# Substitutions in a minibinder against a DUF2283 protein

The target is a DUF2283 domain-containing protein from Thermococci.

Target sequence: MEIIIDKFKPKVTRPFKRKNEYWVKLIDEKEGEFIMKFKTPLEAEDAIYGLLDLQVYGGKVKLKVREGNVIEDLEVLELYKPSAKELVDEYFTD

Starting binder: LSPELRALYAEYRELEGLRDRSMAVLERHPNSQMGKIAIFILALIEMNLARASRKIEIVQEMEAAQ

Folding the sequences together gives this model.
């Protein structure tokens, strides 16, 4: 099932081992809890690093979910990160 | 130092550079529209510094637990 969530800003847990897999829980104040499952701890860590901006800025995402809350795929459609660099470069040219 | 933390520290240092540039503009033009723009941009930079710092904290905690 594919769903679009606006202003998704999950807290992301460290990887934990369950049933010979590595799970990461994504906890959003509005939408509740989701699970990502990985075969290796390295894959789980890479996913957490890829979610850092989402955790601190929030964004619009498209989730492919199964069994109600297991994320098979997460696509960030828009990240709500203001760009200070673009403003500095635009206004304060040398 | 891990590649992940190195990248985050580089992000933080870039923001510090942007802050220094914006502060210099404010110092040279304190009573002008350019100075008002610099104050606004400095507020944005501080927000981004807090976010970058938060990302560093998250990664530090993950790597310390390994």
């Amino acid at each position: 099932m594919e769903i679009i969530i606006d202003k998704f800003k999950p807290k992301v847990t460290r990887p934990f081992k369950r049933k010979n897999e590595y799970w990461v829980k994504l906890i959003d104040e509005k939408e509740g809890e989701f699970i990502m499952k990985f075969k290796t701890p390295l894959e789980a860590e890479d996913a957490i690093y890829g979610l850092l901006d989402l955790q601190v800025y929030g964004g619009k995402v498209k989730l492919k979910v199964r069994e109600g809350n297991v994320i098979e795929d997460l696509e960030v459609l828009e990240l709500y990160k203001p760009s200070a660099k673009e403003l500095v470069d635009e206004y304060f040219t040398d | 130092l891990s590649p992940e933390l190195r990248a985050l520290y580089a992000e933080y240092r870039e923001l510090e550079g942007l802050r220094d540039r914006s502060m210099a503009v404010l110092e040279r033009h304190p009573n002008s529209q350019m100075g008002k723009i610099a104050i606004f941009i400095l507020a944005l930079i501080e927000m981004n510094l807090a976010r970058a710092s938060r990302k560093i904290e998250i990664v530090q905690e993950m790597e310390a637990a390994q």

All structures and binding effects here are computed predictions, which only experiments could confirm.

1. Is binding gained or reduced with E4→L/E11→D? Reduced, the prediction says. In the starting binder's first helix, E4 rests against target Y49 and E11 forms a salt bridge with target K81. Aspartate keeps the charge but may be too short to reach the lysine. The variant cannot be placed reliably on the target, and either substitution could be responsible. The starting design remains the incumbent, the best so far and the base for the next variant.

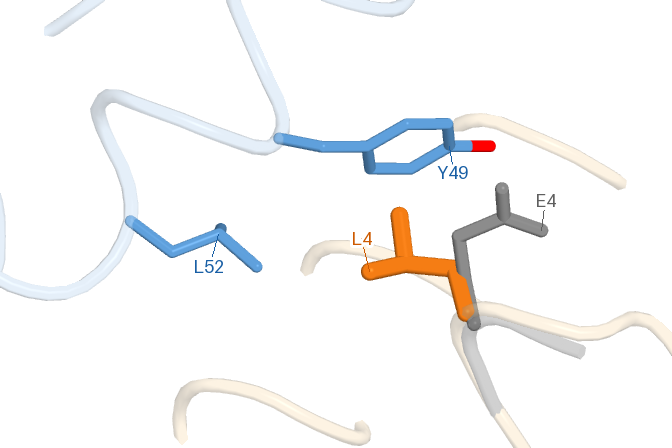
E4→L near target Y49 and L52, overlaid on the earlier pose, with the old side chain gray, the new one orange and target residues blue. In every panel, a dashed line is a polar contact in that particular model; a bond that most other predictions lack is treated as absent in the text.

2. Does E14→K/I45→F hurt binding? Yes, it is predicted to. Binder E14 only grazes target K85, while I45, in the second helix, lies at the edge of target A84 and V88. No dependable complex emerges for the variant. Lysine could repel K85, or phenylalanine could crowd the target helix, but the effects cannot be separated.

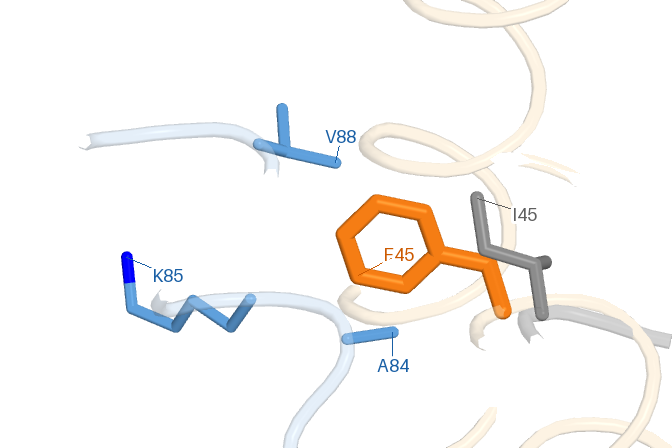
I45→F overlaid on the earlier pose, beside target A84, K85 and V88.

3. Relative to the incumbent, would V59→T be expected to raise or lower binding? Lower it, most likely. V59, late in the binder's second helix, sits against target Y49 and L52. Threonine has nearly the same shape but trades a methyl group for a hydroxyl. Its contacts are uncertain, though the result suggests that this patch prefers a nonpolar partner.

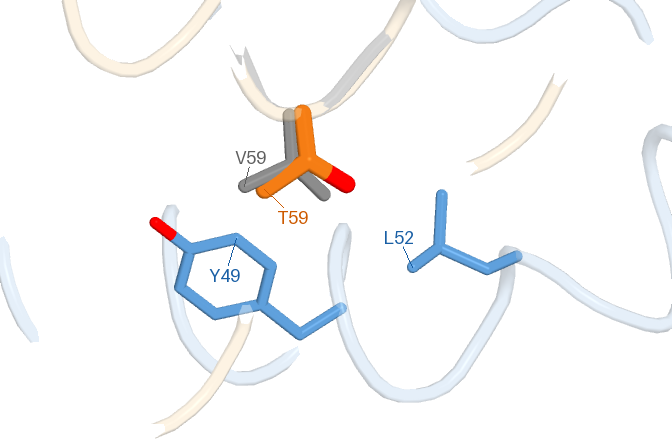
V59→T on the earlier pose, with target Y49 and L52.

4. Is binding gained or reduced with L18→W/I58→L? Predicted binding is reduced. The binder's L18 nestles against target K85 and V88, and its I58 meets target L52. Tryptophan may be too bulky for the first site, and leucine's different branching may fit the second less well. With no trustworthy placement for the variant, both remain guesses.

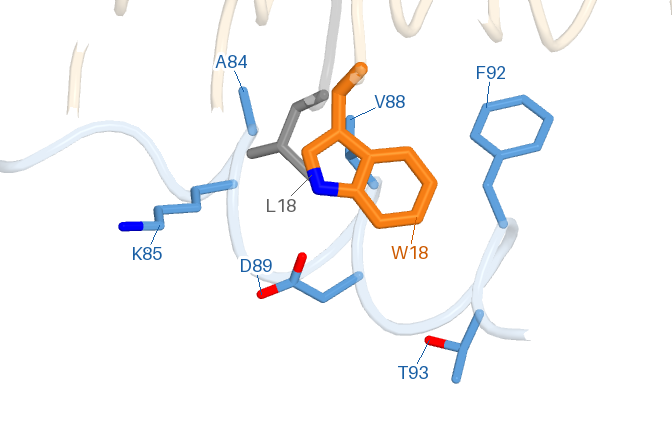
L18→W among target residues including A84, K85, V88 and F92.

5. Does L44→D/R54→K hurt binding? Yes, modelled binding falls. Both positions lie on the binder's second helix, where L44 covers target P82 and R54 leans on target V56. How the variant would sit is unclear. A carboxylate against a nonpolar proline ring looks more disruptive than swapping one positive side chain for another, but this pair alone cannot show that.

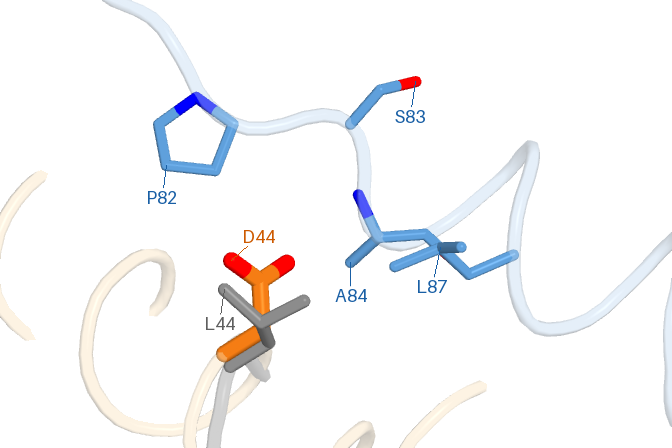
L44→D beside target P82, S83, A84 and L87.

6. Would I41→Y/A65→R be expected to raise or lower binding? Lower it, most likely. Binder I41 fits against the hydrophobic L87 and F92 of the target, while A65, near the binder's end, just brushes target R14. The variant's binding geometry is unresolved. Tyrosine may overfill the hydrophobic site, and the new arginine may repel the target's own.

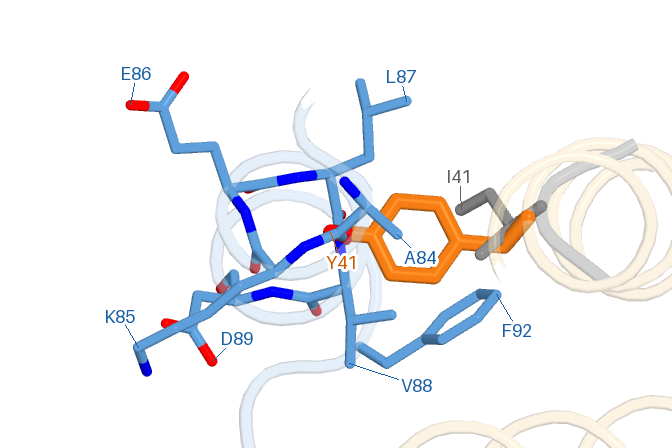
I41→Y on the earlier pose, with target residues including L87, V88 and F92.

7. Is binding gained or reduced with R51→Q/Q60→E? Gained, by prediction, and this variant becomes the incumbent. On the binder's second helix, R51 lies against target V56 and Y57 and hydrogen-bonds to the V56 backbone. Glutamine keeps the packing without that bond. Binder L44 now meets target A84, and binder N48 and K55 gain hydrogen bonds to the A84 backbone and Y57 respectively, although binder E11 loses its salt bridge. Position 60 has no persistent target contact before or after. The shorter glutamine may let the helix settle better, but neither substitution is tested alone.

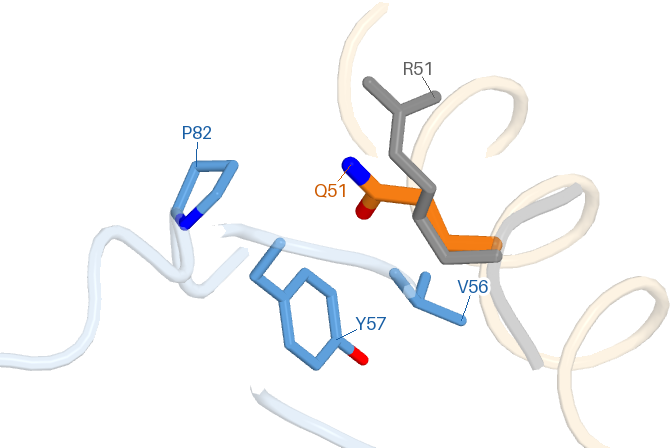
R51→Q with target V56, Y57 and P82.

8. Does S22→E hurt binding? Yes, predicted binding drops sharply. S22, on the binder's first helix, makes only glancing contact with target V88 and F92, and the variant has no reliable docked structure. A small serine can probably sit beside these hydrophobic residues at little cost, whereas glutamate needs more room and water around its charge.

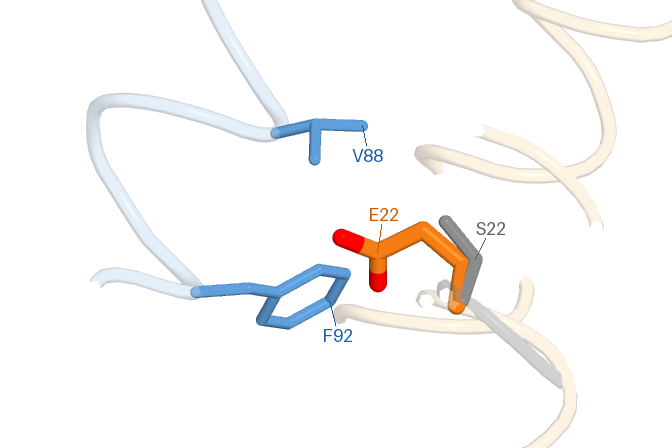
S22→E overlaid on the earlier pose, near target V88 and F92.

9. Relative to the incumbent, would I41→V be expected to raise or lower binding? Neither; it would likely leave binding about the same. In the incumbent, I41 touches target L87, Y91 and F92. Valine, a carbon smaller, lets go of Y91 but keeps L87 and F92, so a compact, branched hydrophobic residue seems sufficient. The incumbent retains isoleucine.

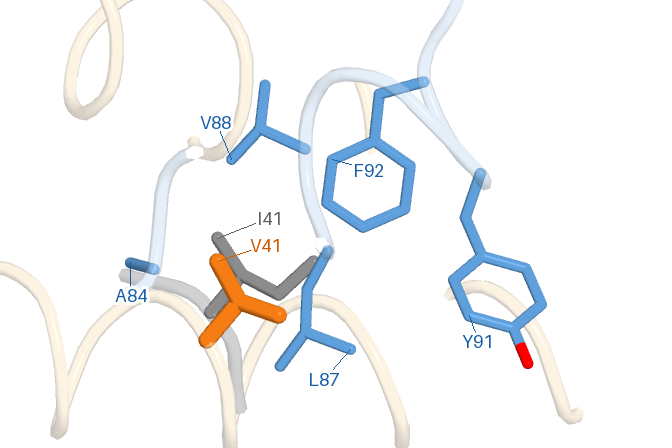
I41→V with target residues including L87, Y91 and F92.

10. Is binding gained or reduced with E11→L? Greatly reduced, in the prediction, and the complex becomes uncertain. The incumbent's E11 only skims target Y57 and K81, so its contacts do not explain so large a loss. A negative charge near K81 may matter even without a steady salt bridge.

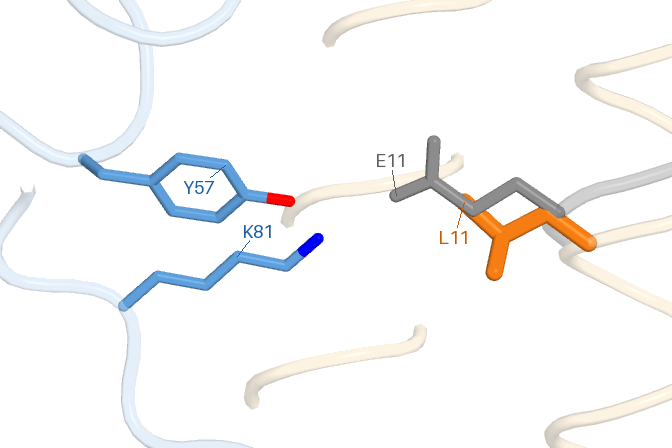
E11→L beside target Y57 and K81.

11. Does L44→D on its own hurt binding? Yes, the computed loss is large. Binder L44 rests on target P82 and A84, and with aspartate there, no convincing arrangement is found. This time the substitution is isolated. It probably removes useful hydrophobic packing while pressing a charge against a surface that cannot compensate for it.

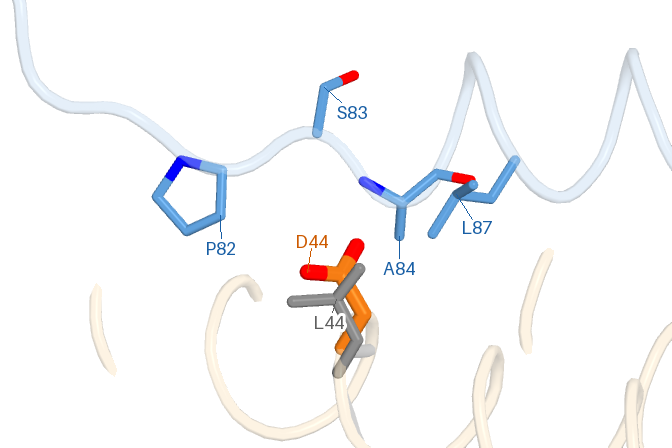
L44→D on the earlier pose, with target P82, S83, A84 and L87.

12. Would M47→K be expected to raise or lower binding? Raise it, most likely by a wide margin, making this the new incumbent. M47, midway along the binder's second helix, hardly reaches target P82. Lysine instead lies against target V56 and Y57, plausibly using its hydrocarbon stem while its charged tip stays in water. On the binder's first helix, E11 regains its salt bridge to target K81, L18 picks up target A84, and E4 switches from packing against target Y49 to hydrogen-bonding with it. Binder L8 and E14 lose contact with target L52 and K85 respectively. The benefit may therefore reflect a broader adjustment of the interface.

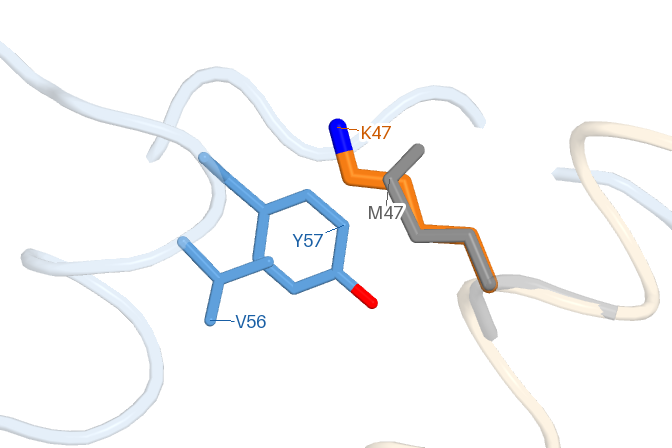
M47→K beside target V56 and Y57, with the old binder overlaid on the new pose.

13. Is binding gained or reduced with A65→W? Reduced, according to the prediction. Binder A65 has no lasting contact with the target, whereas tryptophan reaches target R14, P15 and I48 and adds a backbone hydrogen bond with R14. Other contacts appear too, including binder R54 against target V56. However, binder K47 leaves V56 and Y57, and binder E4 loses its hydrogen bond to Y49. The new foothold at the helix end may cost more elsewhere than it brings.

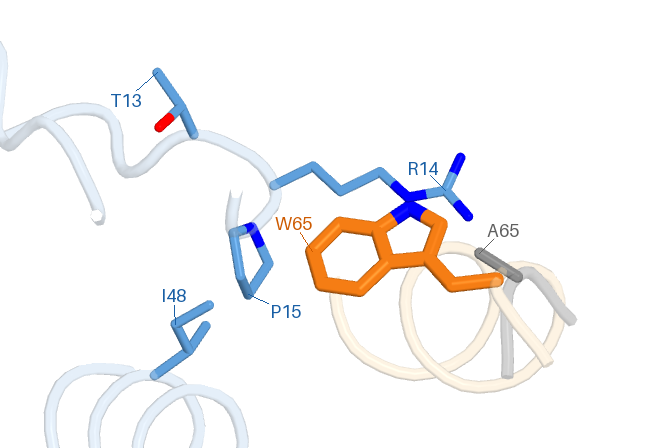
A65→W near target R14, P15 and I48, with the old binder laid on the new pose.

14. Does E4→P/R54→Q hurt binding? Yes, it is expected to. Proline touches target Y49 but cannot make glutamate's hydrogen bond. Binder R54 only grazes target L52, while its replacement settles on target V56. Binder K47 again loses V56 and Y57, and binder N48 trades its hydrogen bond to Y57 for one to the target's P82 backbone. These losses may outweigh extra packing by binder K55, though neither substitution can be singled out.

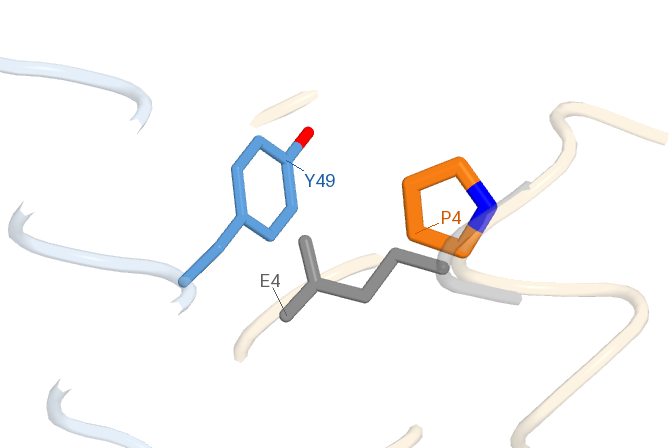
E4→P beside target Y49, with the old binder superimposed on the new pose.

15. Relative to the incumbent, would L44→I be expected to raise or lower binding? Raise it, most likely, and the substitution is carried forward. Leucine contacts target P82 and A84, whereas isoleucine contacts P82 and L87. Binder N48 gains a hydrogen bond to the P82 backbone, while binder R21 loses one to the backbone of target F92. Both side chains are hydrophobic and equal in size, so the advantage probably comes from shape, with isoleucine branching closer to the backbone.

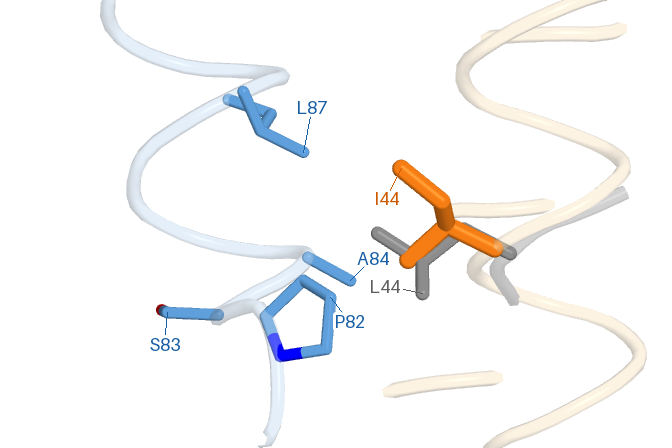
L44→I with target P82, S83, A84 and L87.

16. Is binding gained or reduced with I44→L/R54→I? Modelled binding is reduced. Restoring leucine exchanges target L87 for A84 again, and binder N48 loses its bond to the P82 backbone. Binder R54 lightly brushes target L52 and V56, and isoleucine there finds no steady partner. The reversal agrees with the previous variant, although position 54 may contribute.

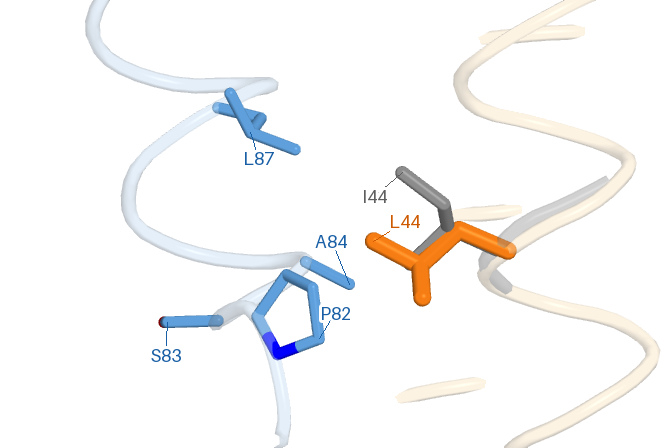
I44→L beside target P82, S83, A84 and L87.

17. Does R21→N/A38→I hurt binding? Yes, the prediction is a steep decline. R21, on the binder's first helix, forms a salt bridge with target D89 that a short, neutral asparagine cannot reproduce. A38, on the second, sits just within reach of target F92, where isoleucine could be too bulky. The variant cannot be positioned with confidence, and either change or both may be at fault.

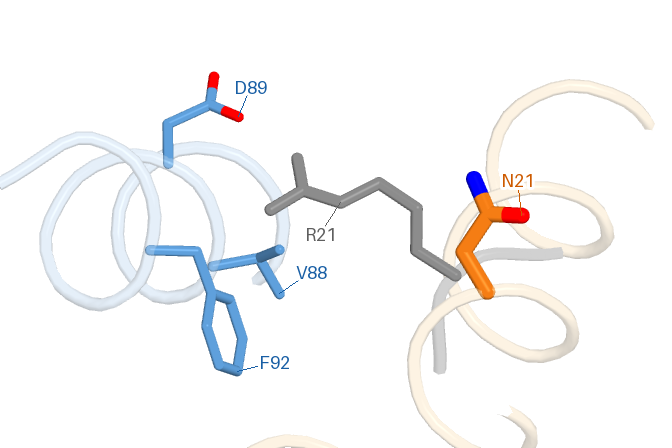
R21→N near target V88, D89 and F92.

The best design overall is variant 15, which carries L44→I/M47→K/R51→Q/Q60→E. Its interface is modelled with confidence, and it is predicted to bind far better than the starting design.

Final binder: LSPELRALYAEYRELEGLRDRSMAVLERHPNSQMGKIAIFILAIIEKNLAQASRKIEIVEEMEAAQ

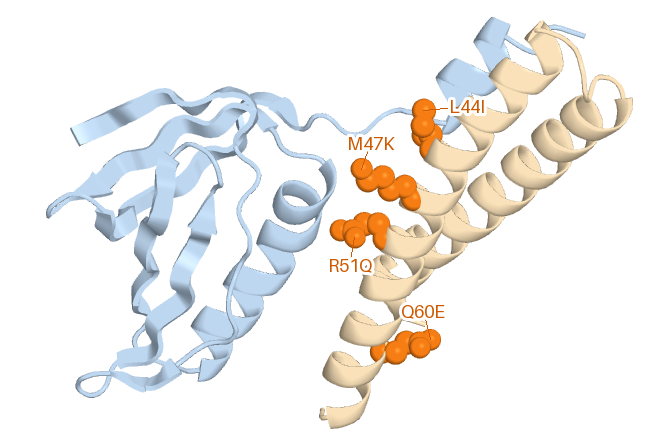
The final complex, with the target pale blue, the binder pale orange and the side chains that differ from the start shown as orange spheres.

The predictions favor a binder that covers the target's nonpolar patches with moderately sized hydrophobic side chains. Binder L18, V25, M34, I37, I41 and I44 cover the stretch from target P82 to F92. Isoleucine is preferred over leucine at binder position 44, while isoleucine and valine serve about equally at 41. Binder I58 and V59 cover target Y49, and even threonine's modest polarity is disfavored at 59.

Around target V56 and Y57, the favored design uses side chains that combine packing with a polar tip: binder K47, N48 and Q51. Lysine at 47 has the clearest support, since Q51 arrives together with E60. Complementary charges complete the interface, pairing binder E11 with target K81, binder R21 with target D89 and binder K55 with target D53, while binder E4 hydrogen-bonds to target Y49.

The predictions argue most clearly against acidic residues at binder positions 22 and 44, and against leucine in place of E11. They also suggest caution with large aromatic substitutions, although only A65→W is tested alone, and with any added contact that comes at the expense of K47's place against target V56 and Y57.